# Side-chain choices in a minibinder for orotate phosphoribosyltransferase

The target was orotate phosphoribosyltransferase, an enzyme of pyrimidine biosynthesis, from the Terrabacteria group.

Target sequence: MRATSVESLVKEHAPVRRGHFLLSSGMHTPYYVELEAIVQDPSLTATVCHAIAERFQEQRPQAVLTVLGPDSILGYELARELGARAIFVDGPPGGRTLRPRFQVKTGEHVLILMGVIVTGDSARGLMRLVTAAGGQVTGVAVLVDRSSIPLRLGVPVEPLAVFDLETYHAPVCPLCAEGQPLERRLD

Starting binder, 67 residues: MTRKERILFKEMKRSLRSLAILRAKILRAIEEGRSDEEVETDINYFILESKEFALLAYGFIEARRAR

Co-folded model of the target and the binder:
Amino acid sequence: MRATSVESLVKEHAPVRRGHFLLSSGMHTPYYVELEAIVQDPSLTATVCHAIAERFQEQRPQAVLTVLGPDSILGYELARELGARAIFVDGPPGGRTLRPRFQVKTGEHVLILMGVIVTGDSARGLMRLVTAAGGQVTGVAVLVDRSSIPLRLGVPVEPLAVFDLETYHAPVCPLCAEGQPLERRLD
Amino acid sequence: MTRKERILFKEMKRSLRSLAILRAKILRAIEEGRSDEEVETDINYFILESKEFALLAYGFIEARRAR
Repeated sequence: MRATSVESLVKEHAPVRRGHFLLSSGMHTPYYVELEAIVQDPSLTATVCHAIAERFQEQRPQAVLTVLGPDSILGYELARELGARAIFVDGPPGGRTLRPRFQVKTGEHVLILMGVIVTGDSARGLMRLVTAAGGQVTGVAVLVDRSSIPLRLGVPVEPLAVFDLETYHAPVCPLCAEGQPLERRLD
Repeated sequence: MTRKERILFKEMKRSLRSLAILRAKILRAIEEGRSDEEVETDINYFILESKEFALLAYGFIEARRAR
């Protein structure tokens, strides 16, 4: 018997660092999921992207959209698996734009891929960009879902792994109350 | 309880604790005579957490119905 779940594989290879982190959403957390270990390993990246592709291939996405960075490594491999093109947004949170040569085509079916989802706000922002460009979001693929609130995005959302990790608004963060220094993450 | 129910219940408890902290901050700010803007900021966070709690509670009810 050799039934190893993809969720178990992700949890084994994505270390959870302990500390006091500021996430791009503005929330505080004692935990950070380190996806770099997965994206540095092409064989592991291929394995997780194959699992994602199986969940979305019937939707026949024509493009895979990611934020430029570690997520775009996953997005490139997923696009290869799906026979889709890989496109990227660039820029800081709240100011992200499609790159000039990676535009969404009118009527194009676009799958959004998130390495880690926390609140869904980044995913909603990407969905708005796709819609404004005339495309159609077919779903949101997620490697790690660490959200605390049920996500309601209006399209299929399919995480490979769910992590139960605390997040706090700044005024109620217990690590702030203890005086622990805040580490900013560049995501 | 299912795994989904347990996760949602744990998050509901965290949210209630956060609401209790925010309540105390609001009451303390009023007792200390802080500015209307400072009090309003704490109230706005309380409102935000309350909305998040409602979503968690709704999700919990739905998860129970899915059993």

The site lay mostly on target loops: Ser147 to Pro150, Arg152, and much of the stretch from Val162 to Val172. Target Glu7 and Lys11 added a small helical portion. All structures, contacts and outcomes below came from computational prediction and assessment of the interface, not from measurement. Each variant was built on and compared with the baseline, meaning the best design up to that point.

## 1. E52D and L56A

The paired replacements E52D and L56A, in the binder's second helix, were inferior by the score. One shortened an acidic side chain, and the other cut a leucine down to a methyl group. Neither the start nor the variant could be placed reliably on the target, so contacts offered no explanation, and neither replacement could be blamed alone. Both were dropped.

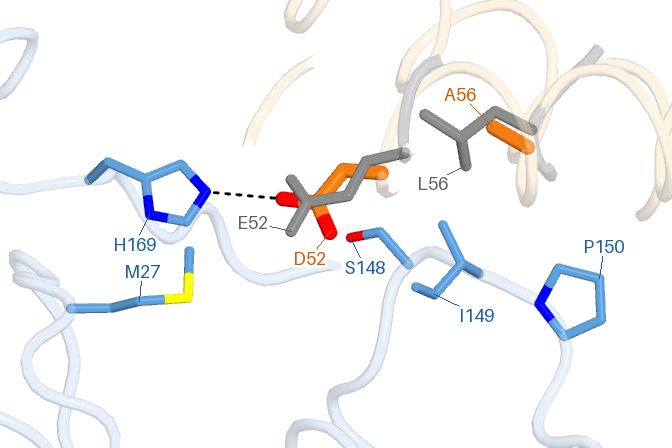
E52D and L56A, with old side chains in gray, new ones in orange, and target residues including Ile149, Pro150 and His169 in blue. Each close-up shows one of several predicted models, with close polar atoms joined by dashes; a bond that most other predictions lack is treated as absent in the text.

## 2. L55M

With L55M, also in helix 2, computed binding went down. Methionine preserved the hydrophobic character but exchanged a branched side chain for a longer, more flexible one. The binder's placement was uncertain with either residue, leaving the cause open. Leu55 stayed.

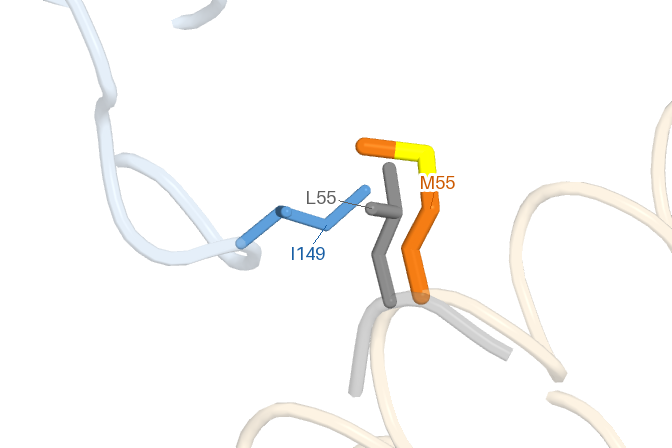
L55M on the binder, shown with target Ile149.

## 3. L56T

L56T in helix 2 was predicted to be damaging. Threonine is smaller, more polar and less suited to a helix than leucine. Any of these differences could have mattered, but there was no dependable binding geometry to examine. The start remained the baseline.

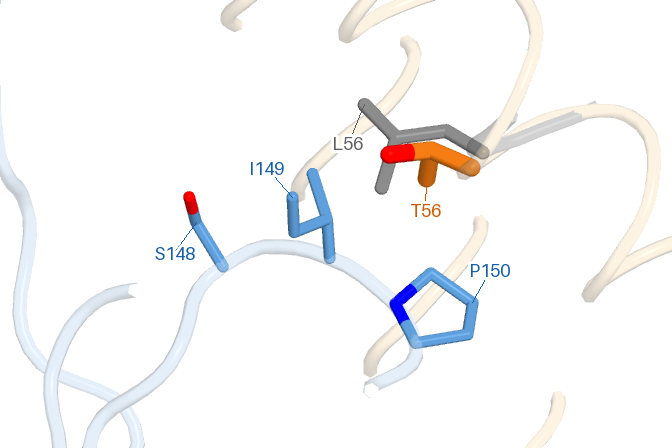
L56T alongside target Ser148, Ile149 and Pro150.

## 4. I7R

I7R, in the binder's first helix, was superior by the score and was carried forward. The previously uncertain complex now had a defined arrangement, in which binder Arg7 hydrogen-bonded to the backbone of target Ser147. Loops often leave backbone carbonyls available, and arginine has both the reach and the hydrogen-bond donors that isoleucine lacks. That bond plausibly helped to locate the helix.

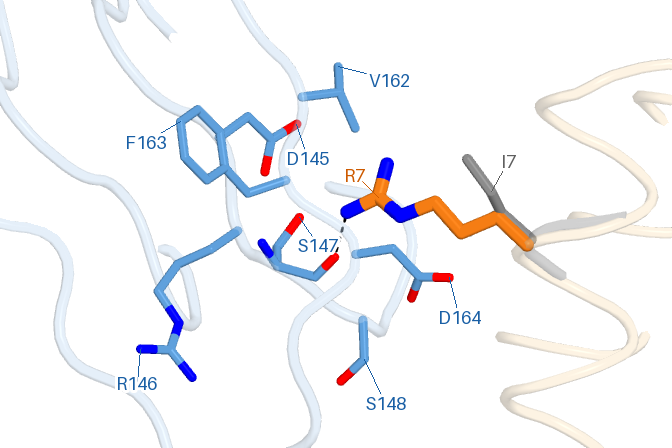
I7R with surrounding target residues, including Asp145, Ser147, Val162 and Asp164.

## 5. E49Y

After E49Y in helix 2, the modelled interface deteriorated sharply. Binder Glu49 had only grazed target His169, yet with tyrosine there the binder could no longer be positioned with confidence. The aromatic ring may have been too bulky for this spot, although no contact established that. The baseline kept Glu49.

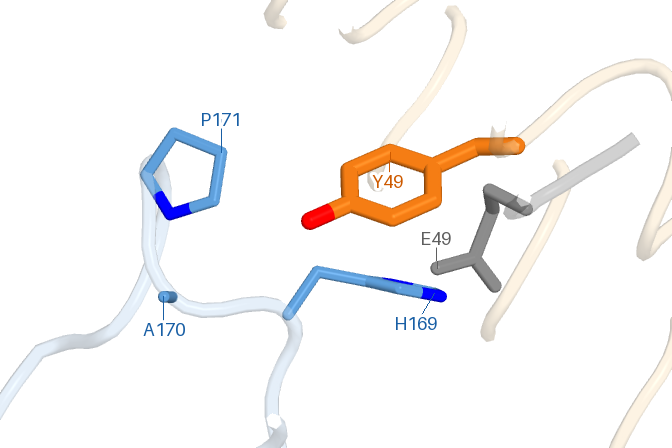
E49Y shown with target His169, Ala170 and Pro171.

## 6. R3E

The charge reversal R3E, early in helix 1, left computed binding about the same. Binder Arg3 had formed a salt bridge with target Glu7 while lying near the positive charge of target Lys11. Glutamate made no lasting target contact. Losing an attraction and a repulsion together may have cancelled out, and Arg3 was retained.

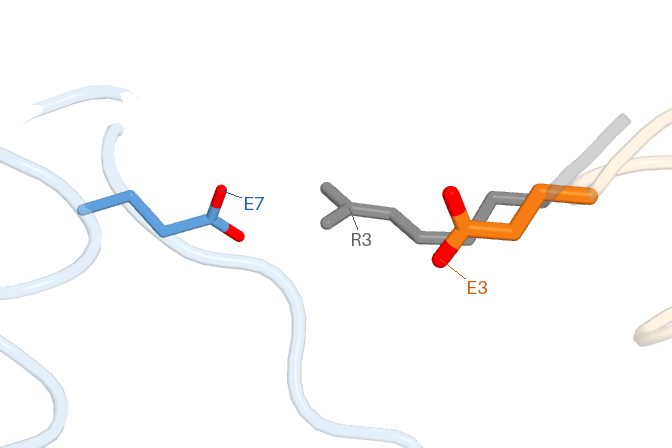
R3E on the binder, with target Glu7.

## 7. E11N

E11N in helix 1 was predicted to be strongly advantageous and joined I7R in the baseline. Binder Glu11 had rested against target Ser148, with its negative charge close to that of target Asp164. Asparagine kept the packing and added a hydrogen bond to the Ser148 backbone. Nearby, binder Arg14 gained contact with target Glu166.

The likely explanation was that a neutral amide did two jobs, removing repulsion from an acidic patch and supplying a hydrogen-bond partner for the loop.

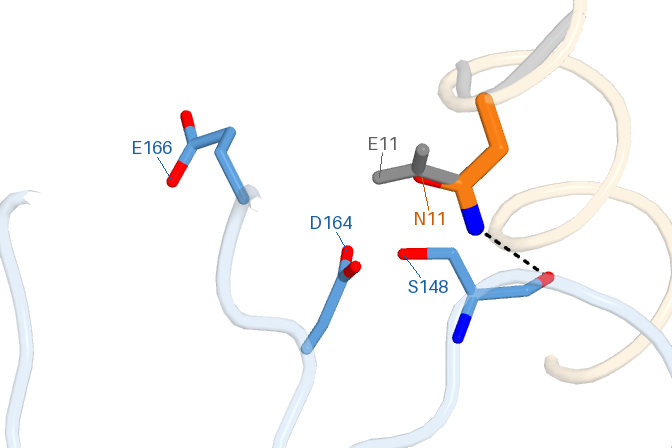
E11N with target Ser148, Asp164 and Glu166.

## 8. S18I

S18I, further along helix 1, was far inferior by the score. Binder Ser18 had sat against target Val172, whereas the isoleucine variant had no trustworthy placement. A hydrophobic residue beside valine can look like a natural match, but the space may have been too tight for a side chain that branches so near the backbone. Serine stayed.

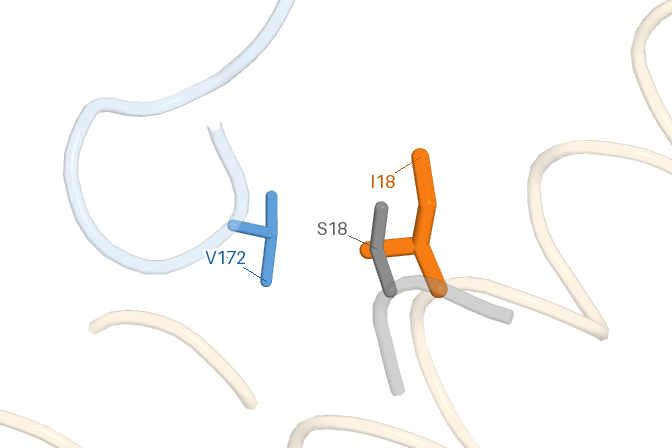
S18I shown with target Val172.

## 9. L56S

With L56S in helix 2, computed binding went down steeply. Binder Leu56 had packed against target Ile149, but serine merely brushed Ser148, Ile149 and Pro150. Binder Leu55 also lost its packing with Ile149, binder Arg14 lost its contact with target Glu166, and binder Arg3 came close to the like-charged target Lys11.

Leu56 was kept. It probably supplied hydrophobic support for the wider interface, a reading consistent with the earlier threonine and alanine variants.

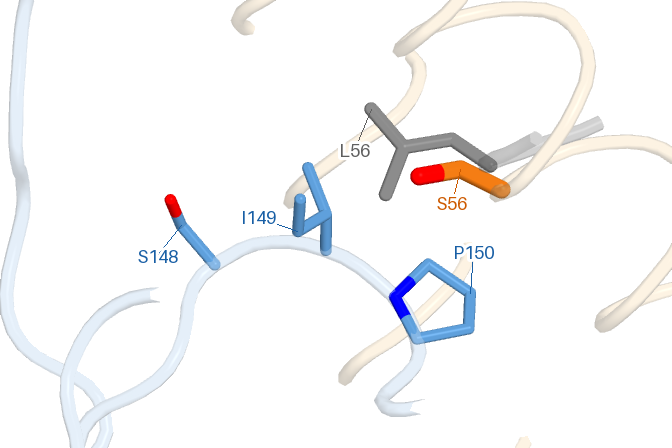
L56S beside the target loop residues Ser148, Ile149 and Pro150.

## 10. R7F and K10R

Made together in helix 1, R7F and K10R were predicted to be damaging. In this baseline, binder Arg7 formed a salt bridge with target Asp145, hydrogen-bonded to the Ser147 backbone and lay against Val162. Phenylalanine offered only packing, against target Ser148 and Asp164. At binder position 10, lysine and arginine both paired with Asp164.

The bond from binder Asn11 to target Ser148 also disappeared, as did the packing of binder Leu55 against target Ile149. The lost polar contacts made R7F the likelier cause, but it was not tested alone. Neither replacement was kept.

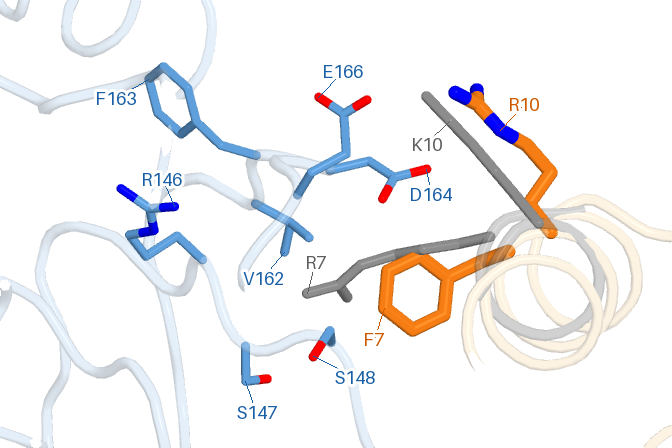
R7F and K10R among target residues including Ser147, Ser148, Val162 and Asp164.

## 11. E49Q

E49Q in helix 2 was predicted to be tolerated, with no clear gain. Glutamate had made glancing contact with target His169, and glutamine did the same with His169 and Val172. Binder Arg14 gained a salt bridge with target Asp164 but lost its packing against Tyr168, while binder Arg3 approached target Lys11. Compared with E49Y, this suggested that size or shape mattered more than charge at position 49. The baseline was unchanged.

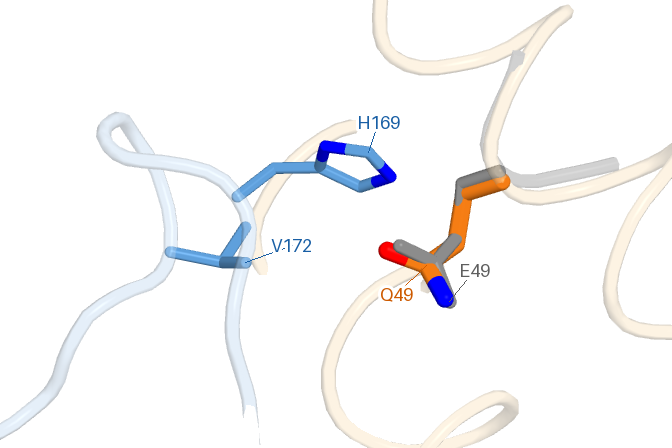
E49Q with target His169 and Val172.

## 12. D42L and Y58E

When D42L and Y58E were introduced into helix 2, the modelled interface improved, and both entered the baseline. Neither original residue had held a consistent target contact. Binder Glu58 now formed a salt bridge with target Arg152, while binder Leu42 only just reached target Pro171. The improvement came despite binder Arg3 again lying near target Lys11.

Complementing the arginine's positive charge was the more obvious explanation, but leucine also favors helices more than aspartate does, and the two contributions were not separated.

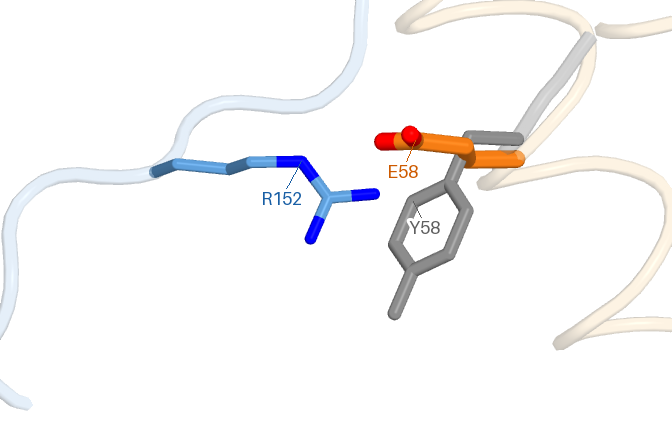
Y58E on the binder, shown with target Arg152.

## 13. S18N

S18N in helix 1 was roughly level with the baseline by the score. Asparagine contacted target Val172 as serine had, and binder Lys25 gained packing against target Pro171 without evident benefit. The position apparently had room for a modestly larger polar side chain, but the replacement was not carried forward.

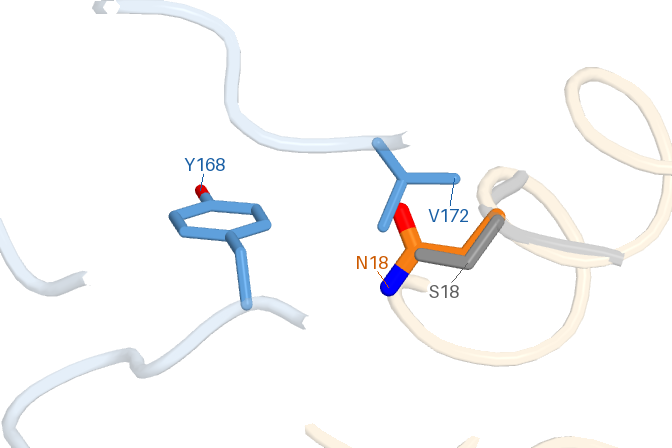
S18N alongside target Tyr168 and Val172.

## 14. S18L

S18L, at the same position, sent computed binding down. Leucine packed against both target Tyr168 and Val172, where serine had met only Val172, so the contacts alone did not explain the loss. Taken with the isoleucine and asparagine results, it suggested that bulky aliphatic groups disturbed the fit of helix 1 against this loop. Ser18 remained.

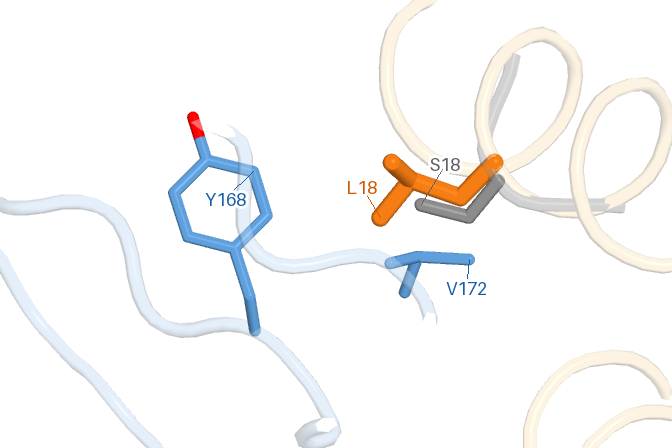
S18L shown with target Tyr168 and Val172.

## 15. E58P

With E58P in helix 2, the modelled interface deteriorated. Proline made no persistent target contact, and target Arg152 lost its salt bridges to both binder Glu58 and Glu62. Binder Leu8 also lost its packing against target Pro150. A new salt bridge between binder Lys10 and target Glu166 did not compensate.

Besides removing a charge, proline lacks the backbone hydrogen-bond donor that a helix normally uses, so distortion may have caused the wider losses. Glu58 was retained.

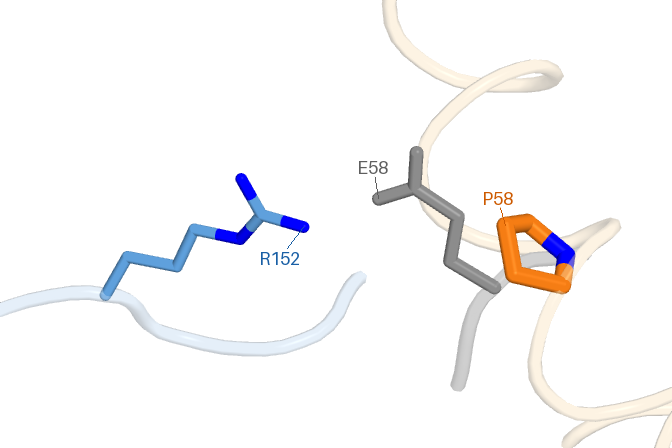
E58P with target Arg152.

## 16. I43M

I43M in helix 2 made little difference to computed binding. Neither side chain engaged the target steadily, which fit a neutral result for one hydrophobic residue replacing another outside the interface. The baseline kept Ile43.

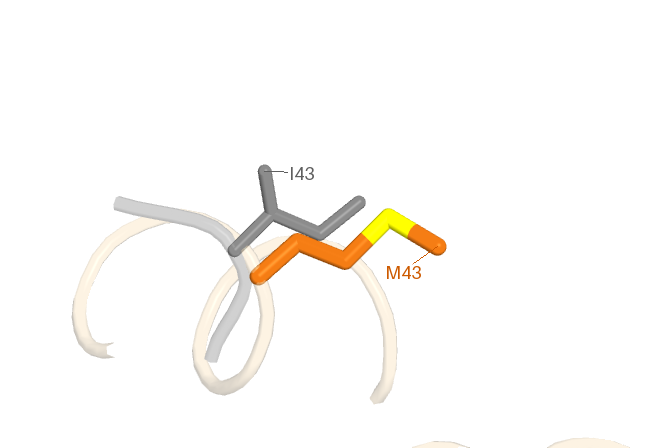
I43M on the binder, with no target residue near enough to be drawn.

## The overall best design

The best design combined I7R, E11N, D42L and Y58E. It was far superior to the start by the score, and its interface was predicted with confidence.

Final sequence: MTRKERRLFKNMKRSLRSLAILRAKILRAIEEGRSDEEVETLINYFILESKEFALLAEGFIEARRAR

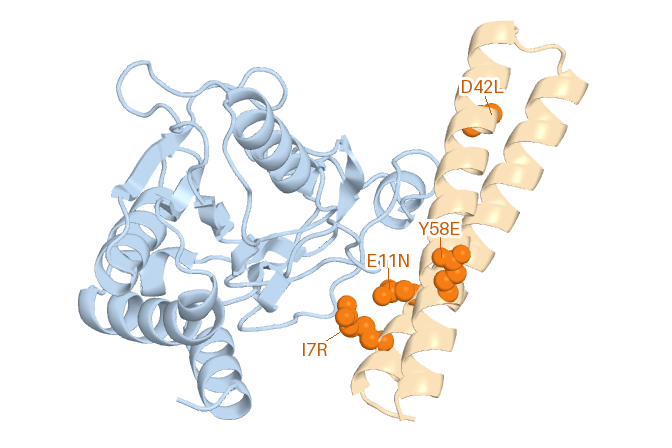
The whole final complex, with the target in pale blue, the binder in pale orange, and side chains that differ from the start as orange spheres.

## What the predictions favored against this target

Early in binder helix 1, the predictions favored hydrogen-bonding and positively charged side chains. Binder Arg7 and Asn11 engaged the backbone of target Ser147 and Ser148, binder Lys10 paired with target Asp164, and binder Arg14 lay against target Glu166 and Tyr168. Late in helix 2, acidic residues suited the site, with binder Glu58 and Glu62 both meeting target Arg152.

Hydrophobic packing centered on target Ile149, where leucine was preferred at binder positions 55 and 56, with binder Leu8 against neighboring Pro150. Binder Ser18, Ile21 and Leu22 covered the target's Pro171 and Val172 patch, and position 18 did best with a compact polar residue. Binder Tyr45, Leu48 and Glu52 surrounded target His169, with Glu52 adding a hydrogen bond. Many of these supporting positions were never varied alone, so their preferences remained open.

The predictions argued against an acid at binder position 11, bulky aliphatic residues at 18, tyrosine at 49, small or polar residues at 56, and proline at 58. They also leaned against hydrophobic residues at 7, where the target's loop backbone offered a polar partner.